# Side-chain requirements of a minibinder against mannose-1-phosphate guanylyltransferase

The starting design is a helical minibinder of 75 residues that lays its first helix across mannose-1-phosphate guanylyltransferase from Syntrophobacterales, with support from a loop and the third helix. All structures and binding effects described here are computed rather than measured, and may be mistaken.

Target sequence: MNVVIMAGGSGTRFWPLSREKRPKQFLDIIGDRPMIFQTYERIRPLASDKDIYVVVGQNHEEETRKIFSSTGVSIVVEPFGRNTAPCIGLAALIISSHDQDEPVVILPADHYIVKPDVFRQDILKALKVASEEDCIVTLGILPTRPETGYGYIEREERDLGVPGLYRVKMFVEKPDIETAKRYLESGRFFWNAGIFIAKPSVLLKEFEKYMPSFYRGLLELKAHIGKPSFDRVLRRVYEDVENISFDYAIMEKTDRPVYVVASDCGWSDVGSWYSLYELRAVDEASKEGNVVDGDGAFFHSRRCFVMNRSGRWIALLGLEGVLVVDTPDALLVARLEDHQKVREITDFLKREGMDHLR

Starting binder sequence: MTKREIAYNYRSGVAKLFYAFMALKKLGKVEEAEKVLKIMEKLLEEARENNPYYEEIKETVEDVKEFLKKMKEEQ

Backbone model:
Amino acid sequence: MNVVIMAGGSGTRFWPLSREKRPKQFLDIIGDRPMIFQTYERIRPLASDKDIYVVVGQNHEEETRKIFSSTGVSIVVEPFGRNTAPCIGLAALIISSHDQDEPVVILPADHYIVKPDVFRQDILKALKVASEEDCIVTLGILPTRPETGYGYIEREERDLGVPGLYRVKMFVEKPDIETAKRYLESGRFFWNAGIFIAKPSVLLKEFEKYMPSFYRGLLELKAHIGKPSFDRVLRRVYEDVENISFDYAIMEKTDRPVYVVASDCGWSDVGSWYSLYELRAVDEASKEGNVVDGDGAFFHSRRCFVMNRSGRWIALLGLEGVLVVDTPDALLVARLEDHQKVREITDFLKREGMDHLR
Amino acid sequence: MTKREIAYNYRSGVAKLFYAFMALKKLGKVEEAEKVLKIMEKLLEEARENNPYYEEIKETVEDVKEFLKKMKEEQ
């Protein structure tokens, strides 16, 4: 089997710890390793390092090579980000150039999985289907709430004679709350985690059909694999390619068979400082619900979260529900409940031209 | 089993019981649906402190209570 870890994200929701030059997947915000390396650790029991590809933007190449320096994985460098569709197409081309068509498992680099053994079992089920048929297989996360921030996958009513394996009826965009409640009540919808399994040849045929200009660029690029000219041709192809997700470009349009493996692996997108606090508090919170990472202490305080990367000692006195994130060049102090408003700060930094802080 | 796995399994368990409840509701099996709700309520109470999924579990249990009320009114 082959594996692609997509590390092209640039989100700043974990500002000031995350920056444009160092997004969430490179951070060790949960556990003791960067999230991208945890993604590798989670899947490596199923694949040889030589068959694992980490696709990363040029701005992050050096850090990625450091993180993976003790491994045999291949680093694939994009000149810049164009969302997931070009990332997947590039990886599929490179894999196909090695005269093999074993299915590829495509993984986002910035997710957390509570039950990795269940995840691997679900991946093995998907791999079997993708190896036996020219199809695309995805994982469908069992919904636990009527979430409006996720895409959904509608399954057909009957399984395929294998428990938890269904034909996909459609992919559905982020619904409103009433629609999400109906999806949950029906029992026929899953969360879309952005995990895809297919043969490289199947992927390339979908790009030929739905992104034909990009596909022609990939064919040109193929002749340059392993040559000094590769980076020049790749940059030209990327300058012209649409900035579009695989979901929008392919999955919502394809007439190819699409299947979903129902998964209850404890998937989380770790979407905010608040969600991170909740995950870490389970193991790390004091009796009063306080969590500190780095040097600090709490006095008369409850449900506070300190992420200290500044080298100074931090004390919180008489506070409740406060987030403190301290870095060498920026300090955030916020109410945990206002975690979603961090975007306003990053927007302000952009408007004011304070690029050294964003 | 880690603390995170235990906490998640409460959420996952309640979600699976919700799906079972909805099947029992479709079949009109009121007594069995009530038994499922009682189990869900016990899991909610056990999740009350130090489970990050408590509010999700609570919302699900409240929805099931409302569904059961309507189900009994239709008999």

Near the beginning of helix 1, binder Arg4 reaches target Tyr112 and Asp283. Binder Tyr8, Ser12 and Lys16 converge on target Asp264, while binder Phe18, Tyr19 and Met22 meet the patch around target Leu184 and Glu185. Each binder mutant is compared with its parent, the best design so far.

## Along helix 1

The first mutant changes tyrosine 8 to lysine. The tyrosine lies against target Lys115, Asp264 and Gly266 and hydrogen-bonds to the aspartate. The predicted verdict is a severely impaired binder. No reliable pose emerges, but lysine probably cannot replace the ring's packing, and it brings positive charge near target Lys115.

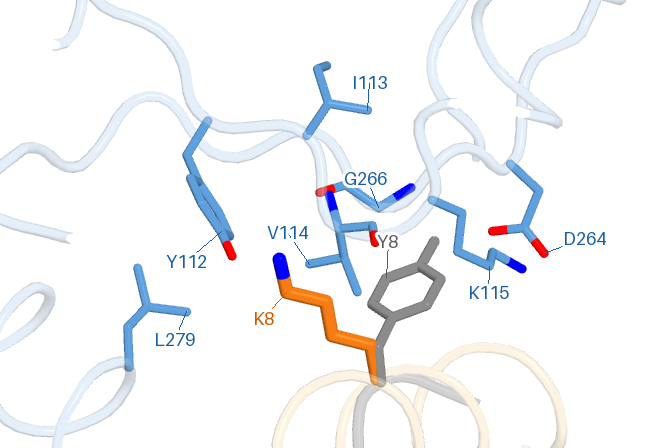
Tyrosine 8 to lysine, overlaid on the parent's pose near target Lys115, Asp264 and Gly266, with the old side chain gray, the new one orange and target residues blue. These views use one predicted model apiece and draw its polar contacts as dashes; the text goes by what most predictions agree on, which may be fewer bonds.

The next mutant changes phenylalanine 18 to isoleucine and, in helix 3, phenylalanine 67 to arginine. Both rings touch target Glu185, and Phe18 also touches target Leu184. Following these edits, the complex is predicted to be about equally stable. Ile18 keeps only the leucine contact, Arg67 forms a salt bridge with the glutamate, and binder Tyr19 loses its hydrogen bond to the backbone of target Pro143. Gains and losses may cancel, and the parent stays.

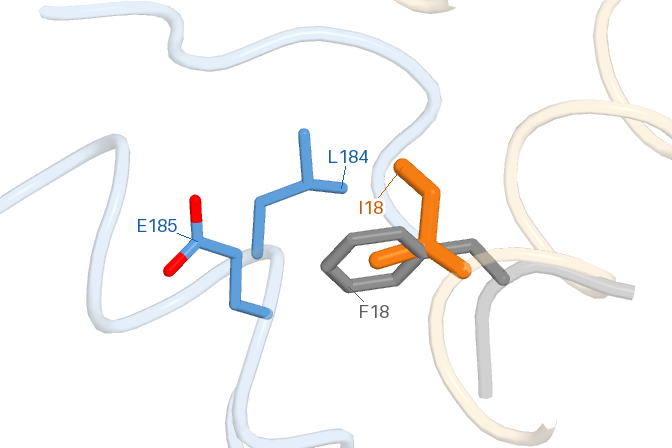
Phenylalanine 18 to isoleucine, beside target Leu184 and Glu185.

Arginine 11 to histidine is paired with methionine 22 to isoleucine. Arg11 hydrogen-bonds to target Thr144, close to the like charge of target Arg145, and Met22 rests against target Glu185. This mutant is expected to associate less readily than the parent. Its placement is uncertain, so contacts cannot say which edit is responsible.

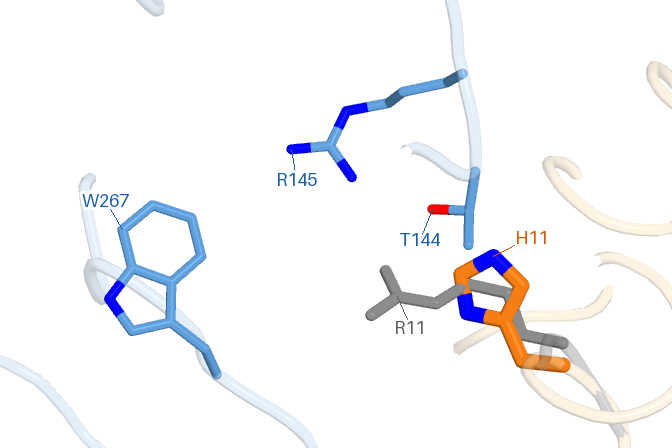
Arginine 11 to histidine, near target Thr144, Arg145 and Trp267.

Another mutant changes tyrosine 19 to arginine and methionine 22 to phenylalanine. Tyr19 touches target Leu142, Leu184 and Gly187 and bonds to the Pro143 backbone, while Met22 meets target Glu185. As modeled, the pair appears to enhance binding, and both edits are carried forward. Arg19 keeps the tyrosine's contacts except Leu184, and Phe22 still meets the glutamate. The contacts offer no clear explanation, and neither edit can be credited alone.

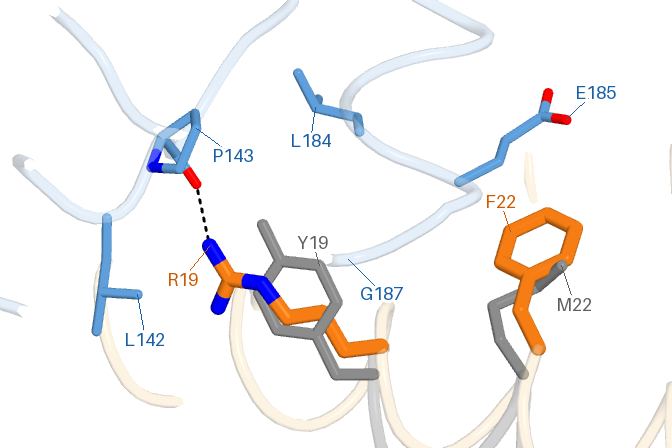
Tyrosine 19 to arginine and methionine 22 to phenylalanine, with target Leu142, Pro143, Leu184, Glu185 and Gly187.

On this parent, tyrosine 8 to glutamine and serine 12 to arginine replace two hydrogen-bond partners of target Asp264. The computed result is a much poorer binder. No dependable pose is found. Loss of the ring is again a plausible cause, although arginine may also crowd the space that serine occupies.

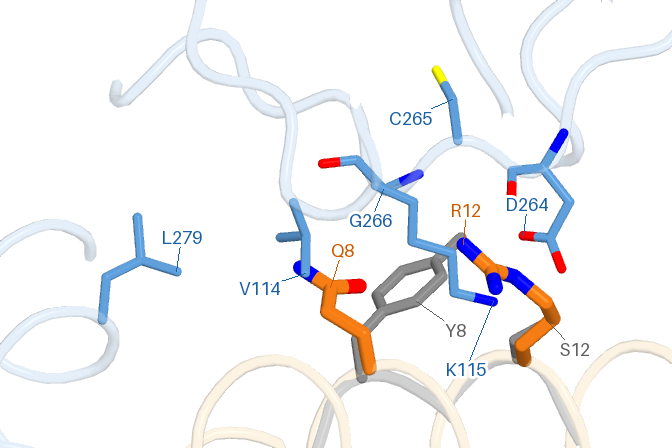
Tyrosine 8 to glutamine and serine 12 to arginine, overlaid on the parent's pose near target Lys115, Asp264 and Gly266.

## The loop and helix 3

Phenylalanine 22 to lysine comes with proline 52 to arginine. Phe22 contacts target Glu185, and Pro52, in the binder's loop, sits against target Glu278 and Val282. With these edits, the predicted complex is far less stable. The mutant cannot be placed with confidence, which suggests that putting positive charges near these glutamates does not make up for the side chains removed.

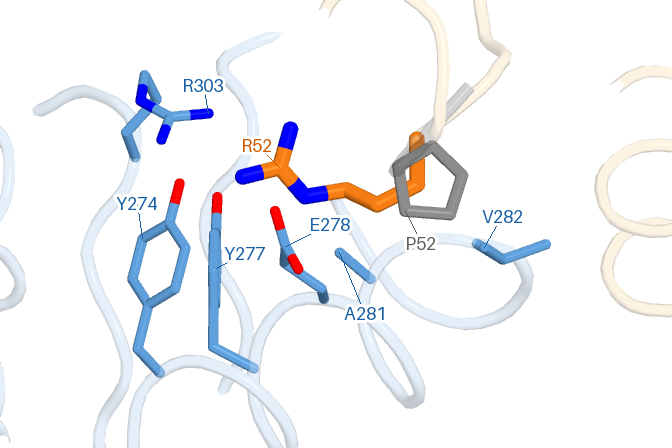
Proline 52 to arginine, near target Tyr277, Glu278 and Val282.

Phenylalanine 67 to tyrosine adds a hydroxyl to the helix 3 ring that touches target Glu185. The mutant is predicted to associate more readily and becomes the parent. Tyr67 has no persistent target contact, but binder Arg4 gains packing against target Asp283, and binder Glu56 gains a hydrogen bond to target Thr144. The benefit may therefore be indirect.

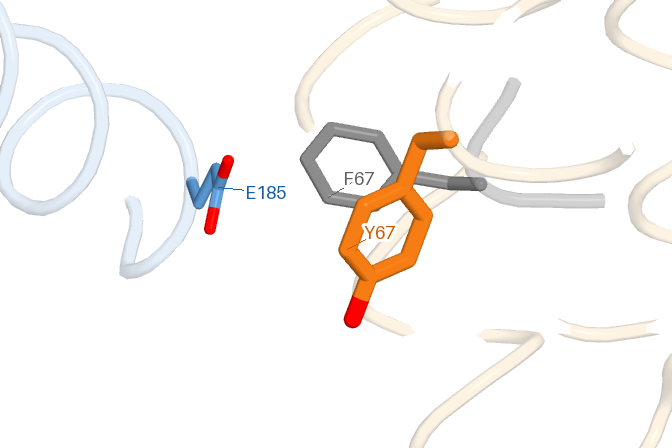
Phenylalanine 67 to tyrosine, beside target Glu185.

## The two ends of the interface

Arginine 4 to lysine is combined with arginine 19 to proline. Arg4 hydrogen-bonds to target Tyr112 and the Leu279 backbone and forms salt bridges with target Asp283 and Glu284. Arg19 touches only target Gly187 in this parent. In the model, the edits appear to impair binding. Lys4 keeps the Asp283 bridge but neither hydrogen bond, and Pro19 still touches the glycine. Lysine probably cannot reproduce arginine's branched network, and proline may also strain the helix.

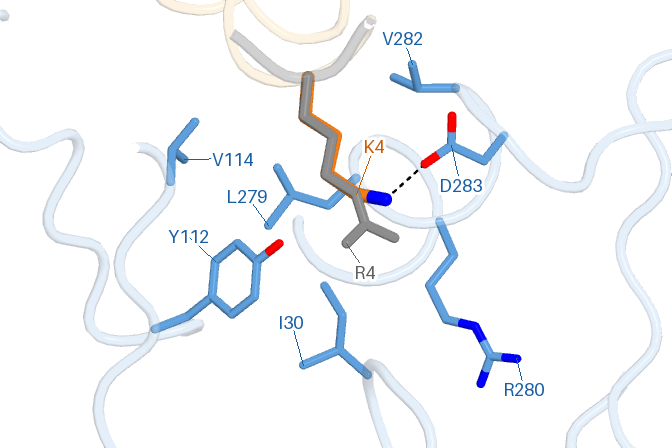
Arginine 4 to lysine, among target Tyr112, Leu279, Val282 and Asp283.

Arginine 19 to phenylalanine alters that neighbor of target Gly187 by itself. The prediction is an impaired binder. Phe19 adds contacts with target Pro143 and Leu184, so packing does not explain the result. The site may prefer a side chain with a polar end.

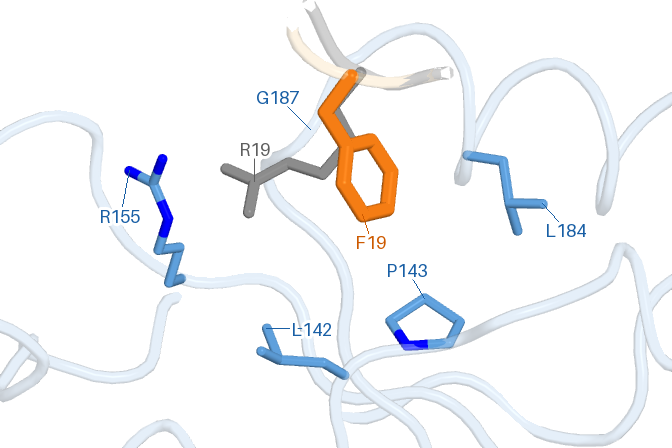
Arginine 19 to phenylalanine, near target Pro143, Leu184 and Gly187.

Alanine 7 to methionine and proline 52 to histidine enlarge two residues that touch target Val282, with Pro52 also meeting target Glu278. After these edits, the complex is computed to be less stable. Those contacts persist and His52 bonds to the Glu278 backbone, but binder Arg4 loses its bridge to target Glu284 and its packing against target Ile30 and Asp283. The added bulk may shift this end of the binder.

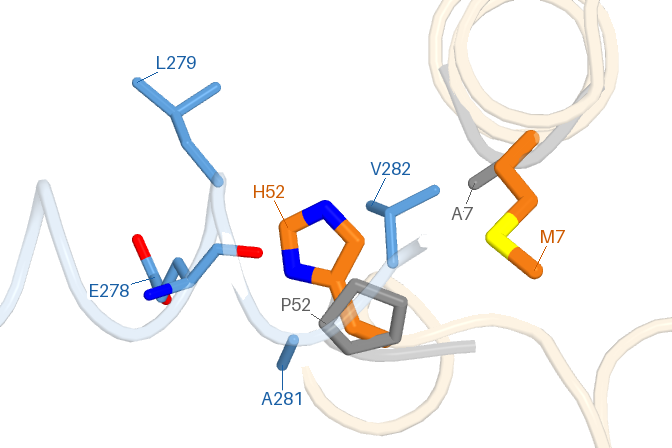
Proline 52 to histidine and alanine 7 to methionine, near target Glu278 and Val282.

## The periphery

Glutamate 74 to alanine trims a residue at the end of helix 3 that has no lasting target contact. The mutant is expected to associate about as readily as the parent, which is retained. Ala74 is likewise out of contact, the likely reason for the indifference, although binder Arg4 loses its bridge to target Glu284.

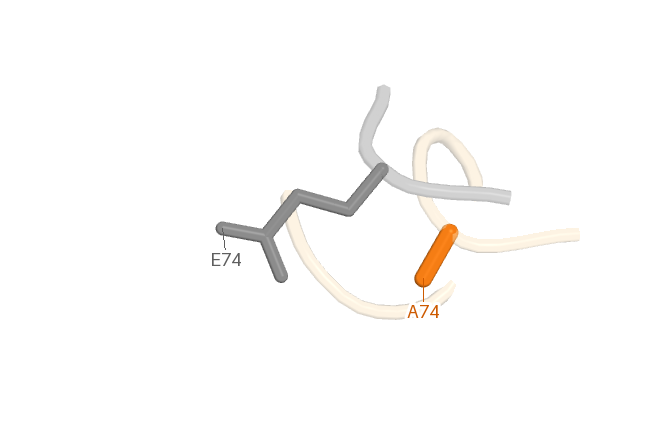
Glutamate 74 to alanine, with the parent overlaid on the new pose and no target residue near enough to draw.

Leucine 27 to glutamate, in helix 1, and tyrosine 67 to lysine also replace residues that lack steady target contacts. The modeled pair appears to strengthen binding, and this mutant becomes the parent. Lys67 forms a salt bridge with target Glu185, while Glu27 stays clear of the target. The bridge may help, but binder Glu56 loses its polar bonds to target Thr144 and Arg145, and the earlier mutant containing Arg67 makes the same bridge without net gain. The credit remains shared.

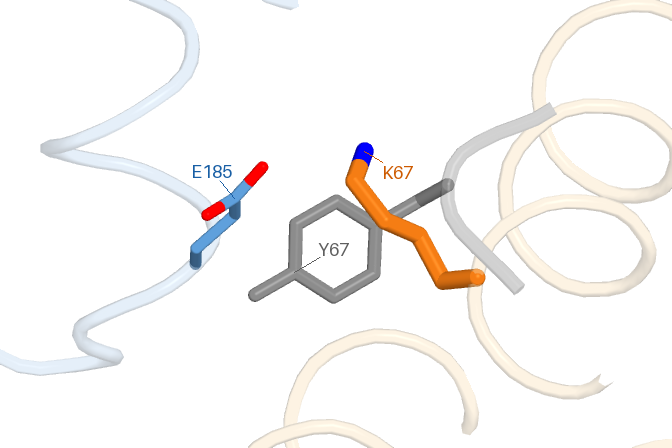
Tyrosine 67 to lysine, beside target Glu185.

## The helix 1 face and the loop

Arginine 4 to leucine and asparagine 9 to tyrosine alter the network around target Tyr112 and Asp283 and a hydrogen bond to target Lys115, respectively. The computed verdict is a greatly impaired binder. Leu4 touches target Tyr112, Val114 and Val282 without polar bonds, and Tyr9 only grazes the lysine. Nonpolar contact seems a poor substitute here.

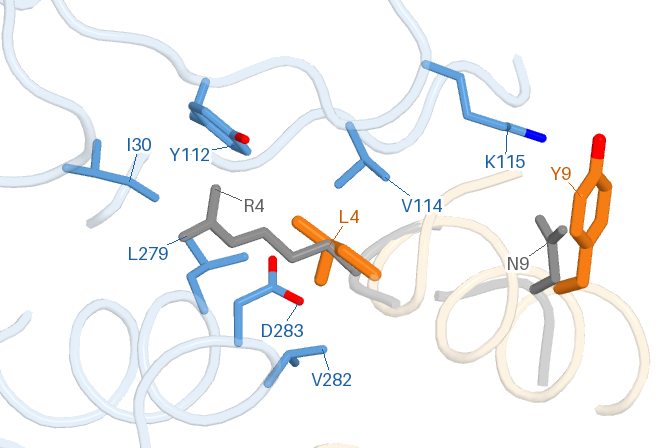
Arginine 4 to leucine and asparagine 9 to tyrosine, with target Tyr112, Lys115, Val282 and Asp283.

Glutamate 5 to aspartate accompanies arginine 11 to leucine. Glu5 leans on target Lys115, and Arg11 on target Thr144. The resulting complex is predicted to be about as stable, so the parent stands. Asp5 merely brushes the target, whereas Leu11 keeps the threonine contact and removes a like charge beside target Arg145. Neither original side chain seems essential.

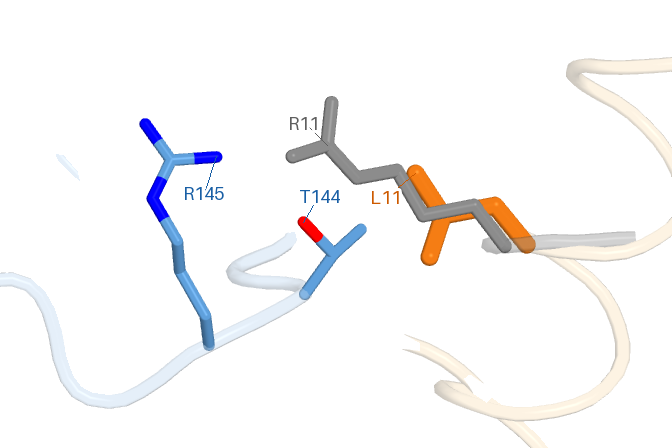
Arginine 11 to leucine, beside target Thr144 and Arg145.

Lysine 3 to phenylalanine is paired with tyrosine 8 to leucine. Lys3 scarcely reaches target Val282 and Asp283, while Tyr8 holds its place against target Lys115, Asp264 and Gly266. The mutant is predicted to associate far less readily. Phe3 remains marginal, and Leu8 touches target Val114 and Gly266 but loses the lysine and aspartate, making position 8 the likelier cause.

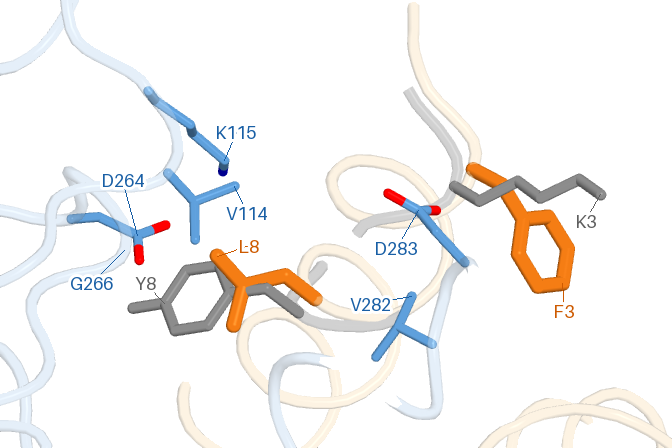
Tyrosine 8 to leucine and lysine 3 to phenylalanine, with target Lys115, Asp264, Gly266 and Val282.

Arginine 19 to glutamate comes with proline 52 to valine. Arg19 here touches target Leu142 and Gly187 and bonds to the Pro143 backbone, and Pro52 meets target Glu278 and Val282. As modeled, the edits appear to leave binding essentially unaffected, and they are not kept. Glu19 retains only the glycine contact, while Val52 preserves both of proline's. Positive charge at position 19 thus seems dispensable.

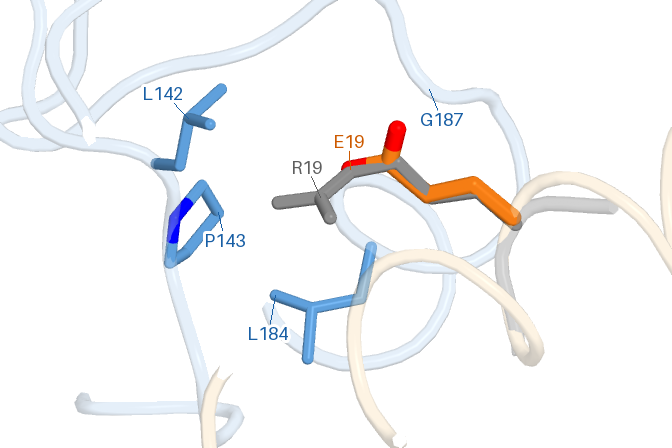
Arginine 19 to glutamate, near target Leu142, Pro143 and Gly187.

## The interface as a whole

The best design carries Arg19, Phe22, Glu27 and Lys67, and is predicted to bind far better than the starting design.

Final binder sequence: MTKREIAYNYRSGVAKLFRAFFALKKEGKVEEAEKVLKIMEKLLEEARENNPYYEEIKETVEDVKEKLKKMKEEQ

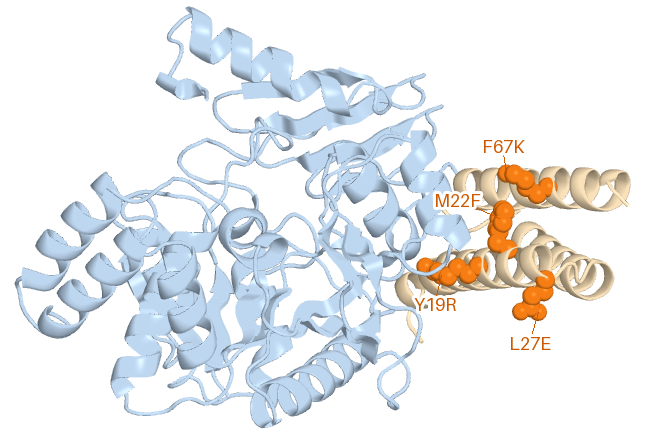
The final complex, with the target pale blue, the binder pale orange and side chains that differ from the start as orange spheres.

The predictions favor two anchors on helix 1: an arginine at position 4, bonding to target Tyr112, Leu279 and Asp283, and a tyrosine at position 8, lying against target Lys115 and bonding to Asp264 alongside binder Ser12 and Lys16. Every mutant that replaces either anchor fares worse, although only Tyr8 is edited alone.

Around target Gly187 and Glu185, the favored combination is a long polar side chain at binder position 19, phenylalanine at 22 and lysine at 67, the last tested only together with Glu27. Position 52 appears to suit a compact residue such as proline or valine, and positions 5, 11 and 74 tolerate some change. The predictions argue against replacing the anchors, placing phenylalanine at 19, or adding bulk beside target Val282, even where the new side chain makes additional contacts.